# Designing an antibody Fv against a Microbacteriaceae toxin

The target is a toxin from Microbacteriaceae, or possibly one domain of it: MRTRWTDSADKHGIDHADTLHAIAHRRAFIAAYDPARVEGKPPADLFVGPTVDGTQMLEVLVHRYIPDAVEIFHVMELRSSTIERARKIIEQRRKEQE

The starting Fv, with each chain numbered sequentially: VH: QVQLQQSGAELVRPGTSVKMSCKAAGYNFNNYSTGWIKQRPGHGLEWIGDIFQGLGYTNYNEKFKVKATLTADTSSVTAYMQLSSLTSEDSAIYYCTRESSKGFDYWGQGTLVTVSA VL: DIVMTQSPSSLAMSVGQKVTLSCKSSQSLFFYHSKINFLAWYQQKPGQSPKMLVYFASNRESGVPDRFIGSGSGTDFTLTISSVQAEDLADYFCQQNFSDPLTFGAGTKLELK

Every structure here is computed, and every effect on binding is predicted from those structures rather than measured.

## Round 1

Would you expect heavy-chain G56->H to loosen the predicted hold on the target? Yes, it loosens.

This change in CDR-H2 puts an imidazole ring where there was no side chain. Neither version settles into a reliable position on the target, so there are no trustworthy contacts to explain the loss. The starting design remains our reference, the best so far, on which each new change is made.

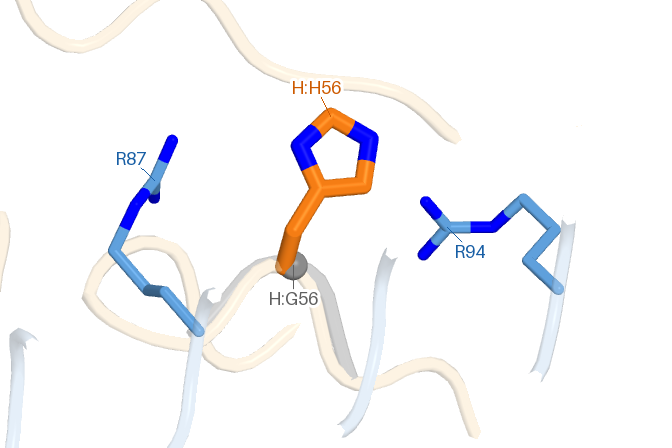
Heavy-chain G56->H near target R87 and R94, with the old side chain in gray, the new one in orange and target residues in blue. Dashes in these pictures mark polar contacts in a single prediction; only those that persist from model to model count as bonds in the text.

## Round 2

True or false: heavy-chain G54->K would outperform the reference in predicted binding. True, and by a wide margin.

With glycine at this CDR-H2 position, the model could not place the antibody with confidence. Now it can: the lysine lies against target I83, and its backbone forms a hydrogen bond with target R87, both on a helix. Lysine has a long hydrocarbon stem, which plausibly gives the isoleucine a surface that glycine cannot offer. We carry this change into the new reference.

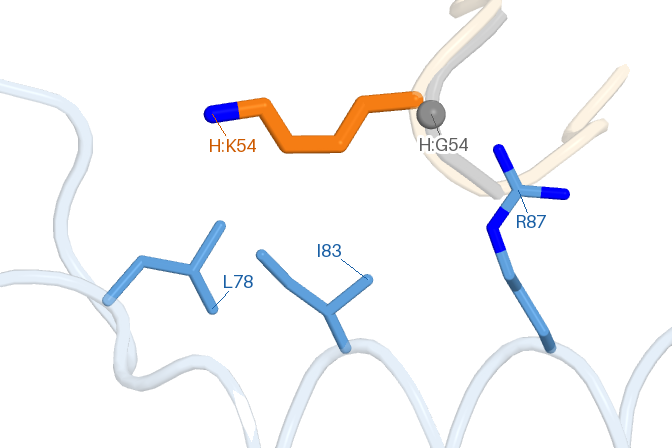
Heavy-chain G54->K with target L78, I83 and R87.

## Round 3

Does a variant with heavy-chain K54->E and light-chain F30->Y retain less predicted affinity than the reference? Yes, it retains less.

The glutamate keeps the packing on target I83 and the backbone hydrogen bond to target R87, and even adds a salt bridge to that arginine. Light-chain position 30, in CDR-L1, has no consistent contact with either ring. These contacts do not account for the decline, and we cannot assign it to one change. An extra salt bridge evidently does not guarantee a better design. We keep neither change.

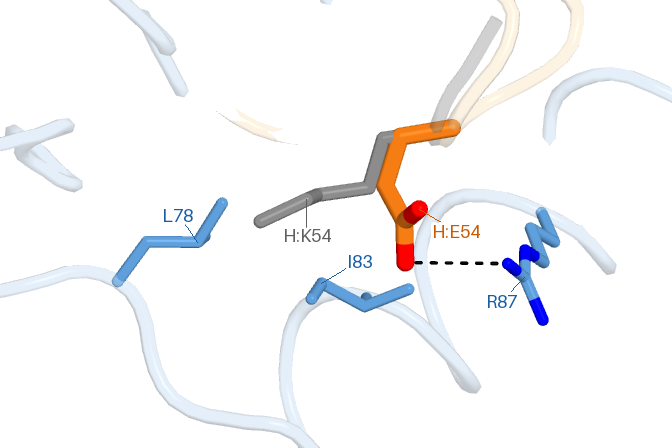
Heavy-chain K54->E with target L78, I83 and R87.

## Round 4

Say we engineer heavy-chain E99->R into CDR-H3. Is the prediction a gain, a loss or no real change in binding? A large gain.

The glutamate only grazed target R27. The arginine puts a positive charge close to that same positive residue, which would ordinarily be unfavorable, so the local contacts do not explain the result. Elsewhere, light-chain F31 comes to rest on target H21. Perhaps replacing the glutamate lets the whole Fv seat itself better. This variant becomes the reference.

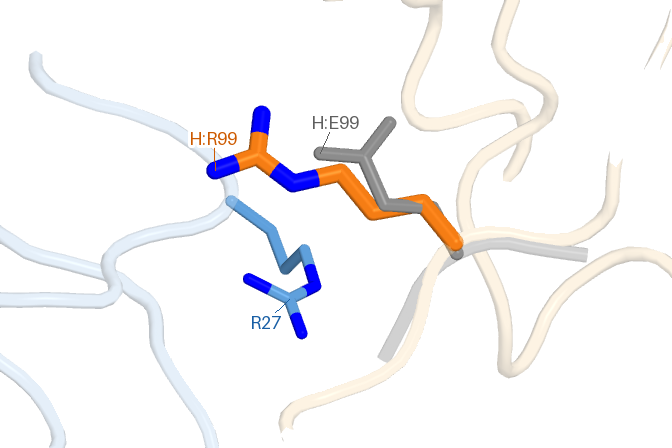
Heavy-chain E99->R with target R27.

## Round 5

Is predicted binding lost with heavy-chain Y57->Q? Yes, it declines.

This CDR-H2 tyrosine spreads across target R27, A28 and F29 on a strand and reaches target I90 on a helix. It also forms a hydrogen bond to the backbone of target F29. Glutamine preserves that bond and the contacts with target A28 and I90, but no longer packs against target R27 or F29. The broad ring therefore seems to supply something the hydrogen bond cannot. The tyrosine stays.

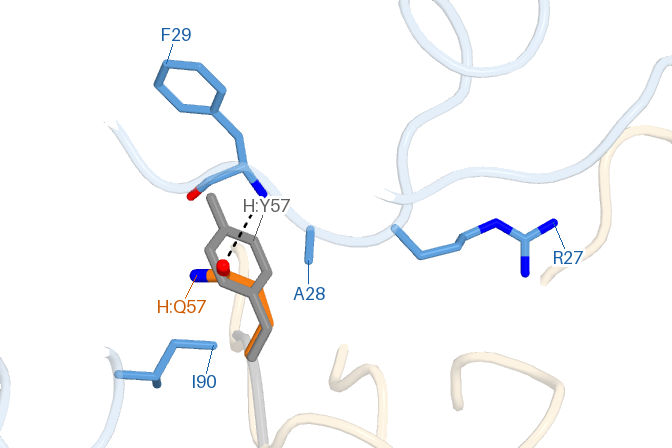
Heavy-chain Y57->Q with target R27, A28, F29 and I90.

## Round 6

Can we order heavy-chain F52->W without worrying about losing predicted binding? No, it drops sharply.

The phenylalanine in CDR-H2 sits against target R27 and M57. Tryptophan touches these too and extends to target A28 and V48. But look at the rest of the interface: heavy-chain L55 leaves target V48, heavy-chain Y57 loses its hydrogen bond to the target F29 backbone, and light-chain F31 leaves target H21. The larger ring probably makes its own contacts by displacing other residues. We keep the phenylalanine.

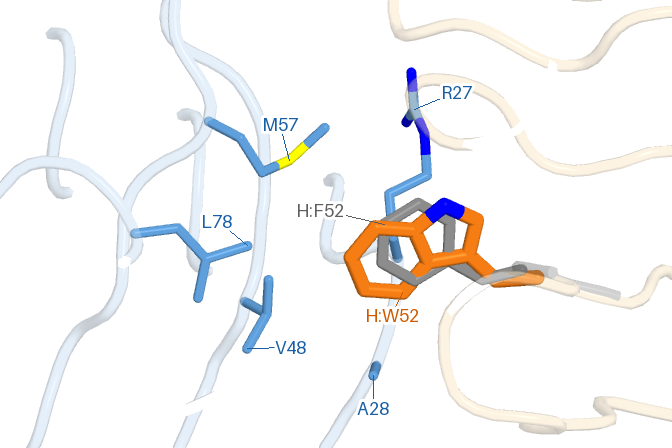
Heavy-chain F52->W with target R27, A28, V48, M57 and L78.

## Round 7

Would you expect heavy-chain Y57->V to loosen the modelled hold on the target? Yes, it loosens greatly.

Where tyrosine bridged target R27, A28, F29 and I90, the valine variant has no dependable binding position at all. Valine is hydrophobic, but it is short and branched, and probably cannot span the surface that the ring covers. The reference stands.

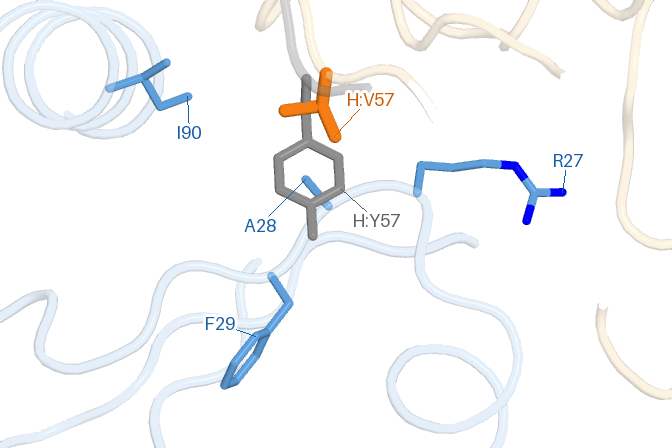
Heavy-chain Y57->V with target R27, A28, F29 and I90.

## Round 8

True or false: heavy-chain N31->L together with light-chain S34->T would outperform the reference in predicted binding. True, the pair outperforms it.

In CDR-H1, the asparagine merely brushed target M57, whereas leucine nestles against target T55, Q56 and M57, where a loop runs into a strand. In CDR-L1, threonine keeps the serine's contact with target V52 and adds target A17. Meanwhile, heavy-chain R99 packs against target R27, and heavy-chain S101 gains a hydrogen bond to the backbone of target V52.

Both changes add nonpolar surface, which may improve the fit, but we cannot divide the credit between them. Both go into the new reference.

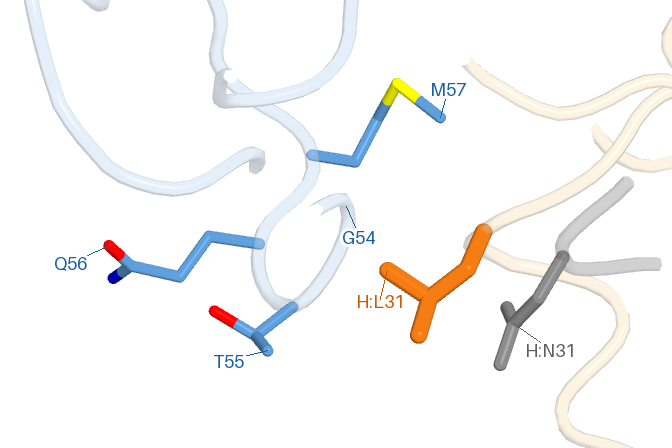
Heavy-chain N31->L with target G54, T55, Q56 and M57.

## Round 9

Does the light-chain N97->S variant retain less predicted affinity than the reference? No, it retains about the same.

This CDR-L3 residue bonds to target H25 through its backbone, which serine can do as well as asparagine. That likely explains the tolerance. Heavy-chain S101 and light-chain I36 lose their contacts with target V52, at no evident net cost. With nothing gained, we keep the reference.

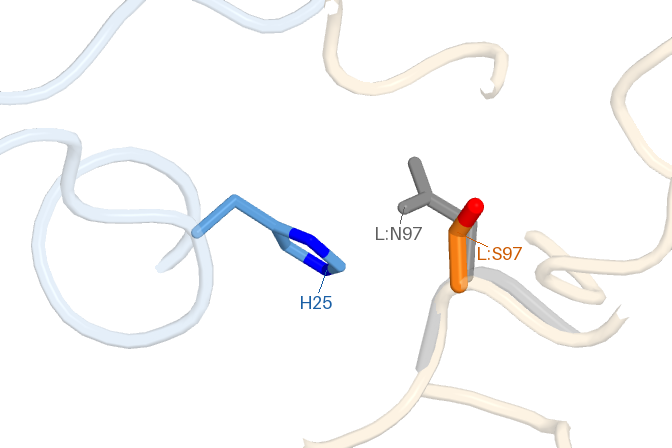
Light-chain N97->S with target H25.

## Round 10

Say we put heavy-chain Q53->P into CDR-H2. Gain, loss or no real change in predicted binding? A large loss.

Neither residue makes lasting contact with the target. Yet heavy-chain L31 slips off target T55 and Q56, and heavy-chain R99 stops packing on target R27, although heavy-chain S101 picks up a hydrogen bond to target H21. Proline restricts the backbone, and here it lies between heavy-chain F52 and K54, both contact residues. It may distort the loop and shift how the antibody sits. The glutamine stays.

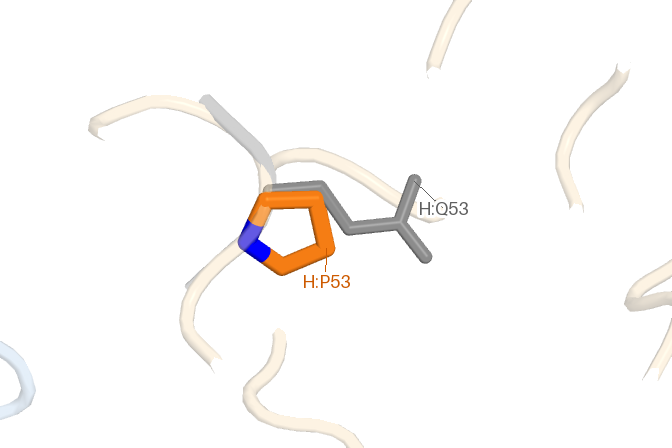
Heavy-chain Q53->P, with no target residue close enough to be drawn.

## Round 11

Is modelled binding lost with heavy-chain Y32->T? Yes, it declines.

This CDR-H1 tyrosine only skims target M57, and threonine makes no steady contact. The telling difference is next door, where heavy-chain L31 loses target T55, Q56 and M57. Heavy-chain L55 gains a contact with target I90, apparently too little to compensate. We can infer that the tyrosine helps hold its neighbor in place, and we leave it as it is.

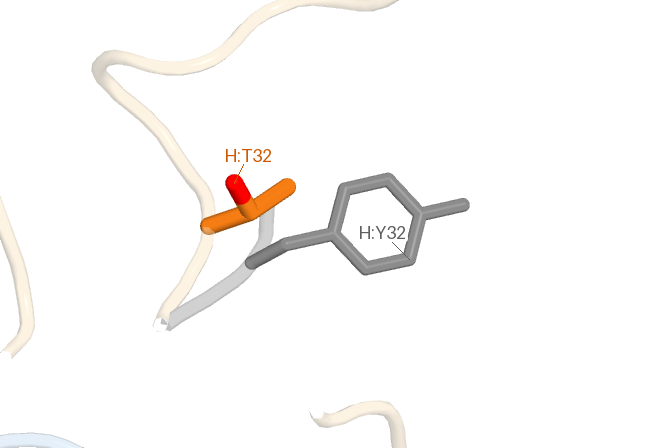
Heavy-chain Y32->T, with no target residue near enough to appear.

## Round 12

Can we order heavy-chain Y57->F without worrying about predicted binding? Yes, it should hold about steady.

Phenylalanine gives up the contact with target R27 but still covers target A28, F29 and I90. Heavy-chain S101 moves its hydrogen bond from the backbone of target V52 to that of target T51. Set beside glutamine and valine, this result suggests that the aromatic ring matters and the hydroxyl is dispensable. A tie leaves the reference unchanged.

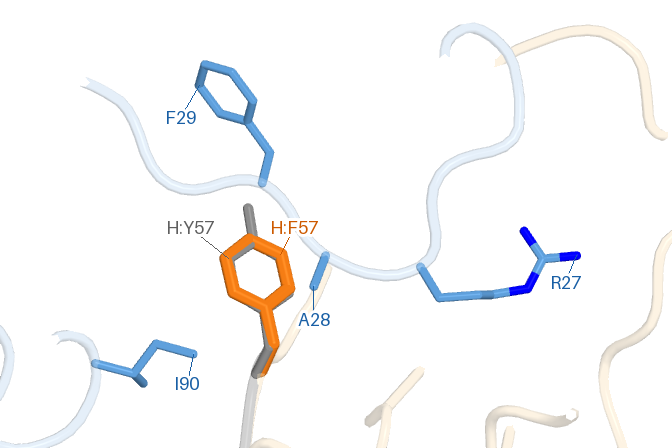
Heavy-chain Y57->F with target R27, A28, F29 and I90.

## Round 13

Would you expect heavy-chain S101->L to loosen the computed hold on the target? Yes, by a great deal.

The CDR-H3 serine forms a hydrogen bond to the backbone of target V52. Leucine cannot do this with its side chain and instead presses against target H21 and P50. Heavy-chain L31 loses target T55 and M57, and light-chain T34 loses target A17. Because the serine's bond disappeared without a net penalty in round 9, bulk is the likelier problem: leucine may push the target loop away. We keep the serine.

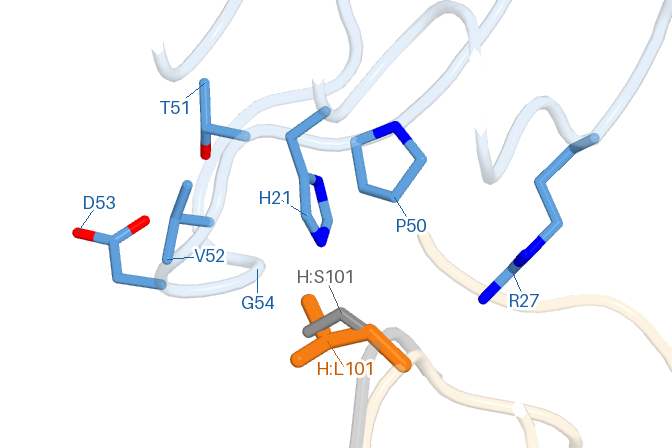
Heavy-chain S101->L with target H21, R27, P50, T51, V52, D53 and G54.

## Round 14

True or false: heavy-chain N30->L would outperform the reference in predicted binding. False, the two roughly tie.

The asparagine in CDR-H1 makes only glancing contact with target M57, while leucine packs against target L78. Two leucines are a reasonable chemical match, but this contact may be too peripheral to matter much. The change is not carried forward.

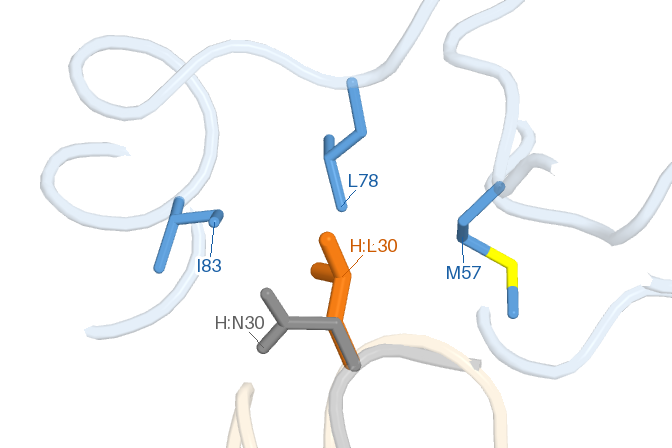
Heavy-chain N30->L with target M57, L78 and I83.

## Round 15

Does the heavy-chain Y57->M variant retain less predicted affinity than the reference? Yes, it retains less.

Methionine reaches target A28 and I90 but, like glutamine, fails to pack against target R27 and F29. Phenylalanine also missed target R27 and still tied, so contact with target F29 looks like the important difference. A flexible hydrophobic chain seems a poor substitute for a flat ring here. The tyrosine remains.

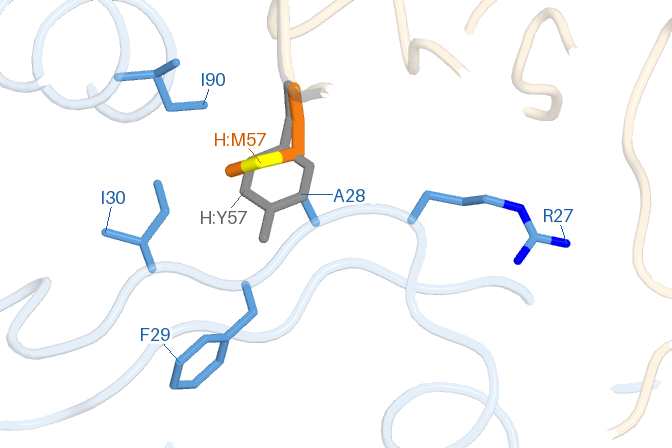
Heavy-chain Y57->M with target R27, A28, F29, I30 and I90.

## Round 16

Say we make heavy-chain R99->L. Is predicted binding gained, lost or much the same? There is no real change.

Leucine still packs against target R27, without the like charge. Heavy-chain S101 trades its bond to the target V52 backbone for a hydrogen bond to target H21 and packing on target H25. Heavy-chain Y57 loses target R27, and light-chain I36 loses target V52.

So this position does not appear to need a positive charge. The gain in round 4 may have owed more to removing glutamate than to adding arginine. The reference keeps its arginine.

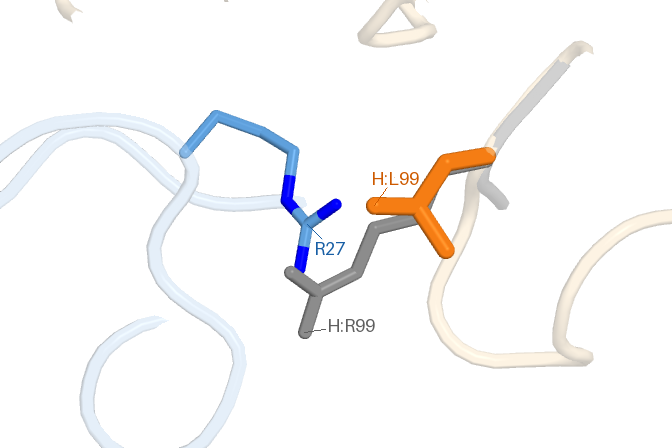
Heavy-chain R99->L with target R27.

## Round 17

Is predicted binding lost with heavy-chain L31->Y and heavy-chain Y57->E together? Yes, it falls steeply.

Where leucine fitted against target T55, Q56 and M57, the tyrosine at position 31 hardly reaches target M57. The glutamate at position 57 keeps target A28 and I90 but loses target R27 and F29, and it brings a charge to a largely nonpolar patch. Either change could do harm, and this round cannot separate them. Neither is kept.

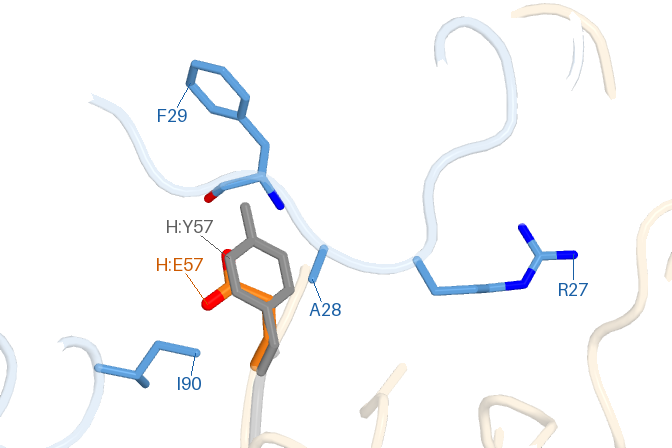
Heavy-chain Y57->E with target R27, A28, F29 and I90.

## What this target asks of a binder

The best design is the reference from round 8, carrying heavy-chain N31->L, G54->K and E99->R and light-chain S34->T. It is predicted to bind far better than the starting design, with a confidently modelled interface.

Its sequence is: VH: QVQLQQSGAELVRPGTSVKMSCKAAGYNFNLYSTGWIKQRPGHGLEWIGDIFQKLGYTNYNEKFKVKATLTADTSSVTAYMQLSSLTSEDSAIYYCTRRSSKGFDYWGQGTLVTVSA VL: DIVMTQSPSSLAMSVGQKVTLSCKSSQSLFFYHTKINFLAWYQQKPGQSPKMLVYFASNRESGVPDRFIGSGSGTDFTLTISSVQAEDLADYFCQQNFSDPLTFGAGTKLELK

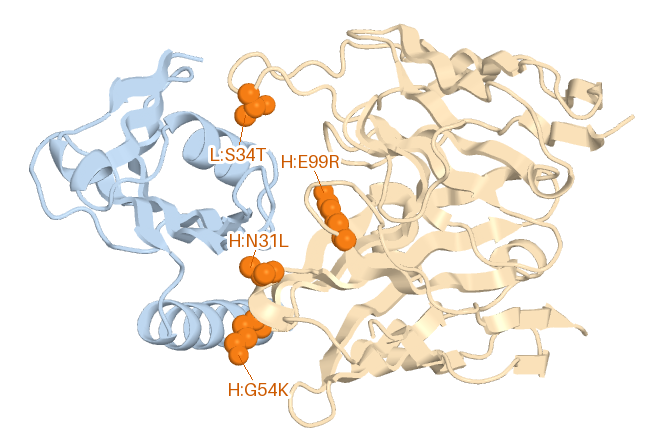
The whole final complex, with the target in pale blue, the binder in pale orange and the side chains that differ from the start as orange spheres.

In CDR-H2, the predictions favor an aromatic ring at heavy-chain position 57, either tyrosine or phenylalanine, over target A28, F29 and I90. They prefer phenylalanine to tryptophan at heavy-chain position 52, against target R27 and M57. Heavy-chain K54 supplies a long side chain against target I83 and a backbone bond to target R87, while heavy-chain L55 covers target V48, I83 and A86.

In CDR-H1, they favor heavy-chain L31 against target T55, Q56 and M57, apparently supported by heavy-chain Y32, though the leucine was only tested alongside another change. In CDR-H3, arginine and leucine serve about equally at heavy-chain position 99, beside target R27, and arginine does far better than glutamate. Heavy-chain S100 bonds to target R27 through its backbone, and the small, polar heavy-chain S101 suits the loop at target V52.

The light chain completes the modelled interface. Its F31, H33, T34, I36 and F38 together cover the target helix from A17 to A24, along with target H25 and V52, though most were never varied. Light-chain position 97 bonds to target H25 through its backbone and accepts asparagine or serine.

On the heavy chain, the predictions argue against extra bulk at positions 52 and 101, proline at 53, threonine at 32 and losing the ring at 57. Above all, they favor side chains that fit without dislodging their neighbors, since a new contact can come at the expense of the rest of the interface.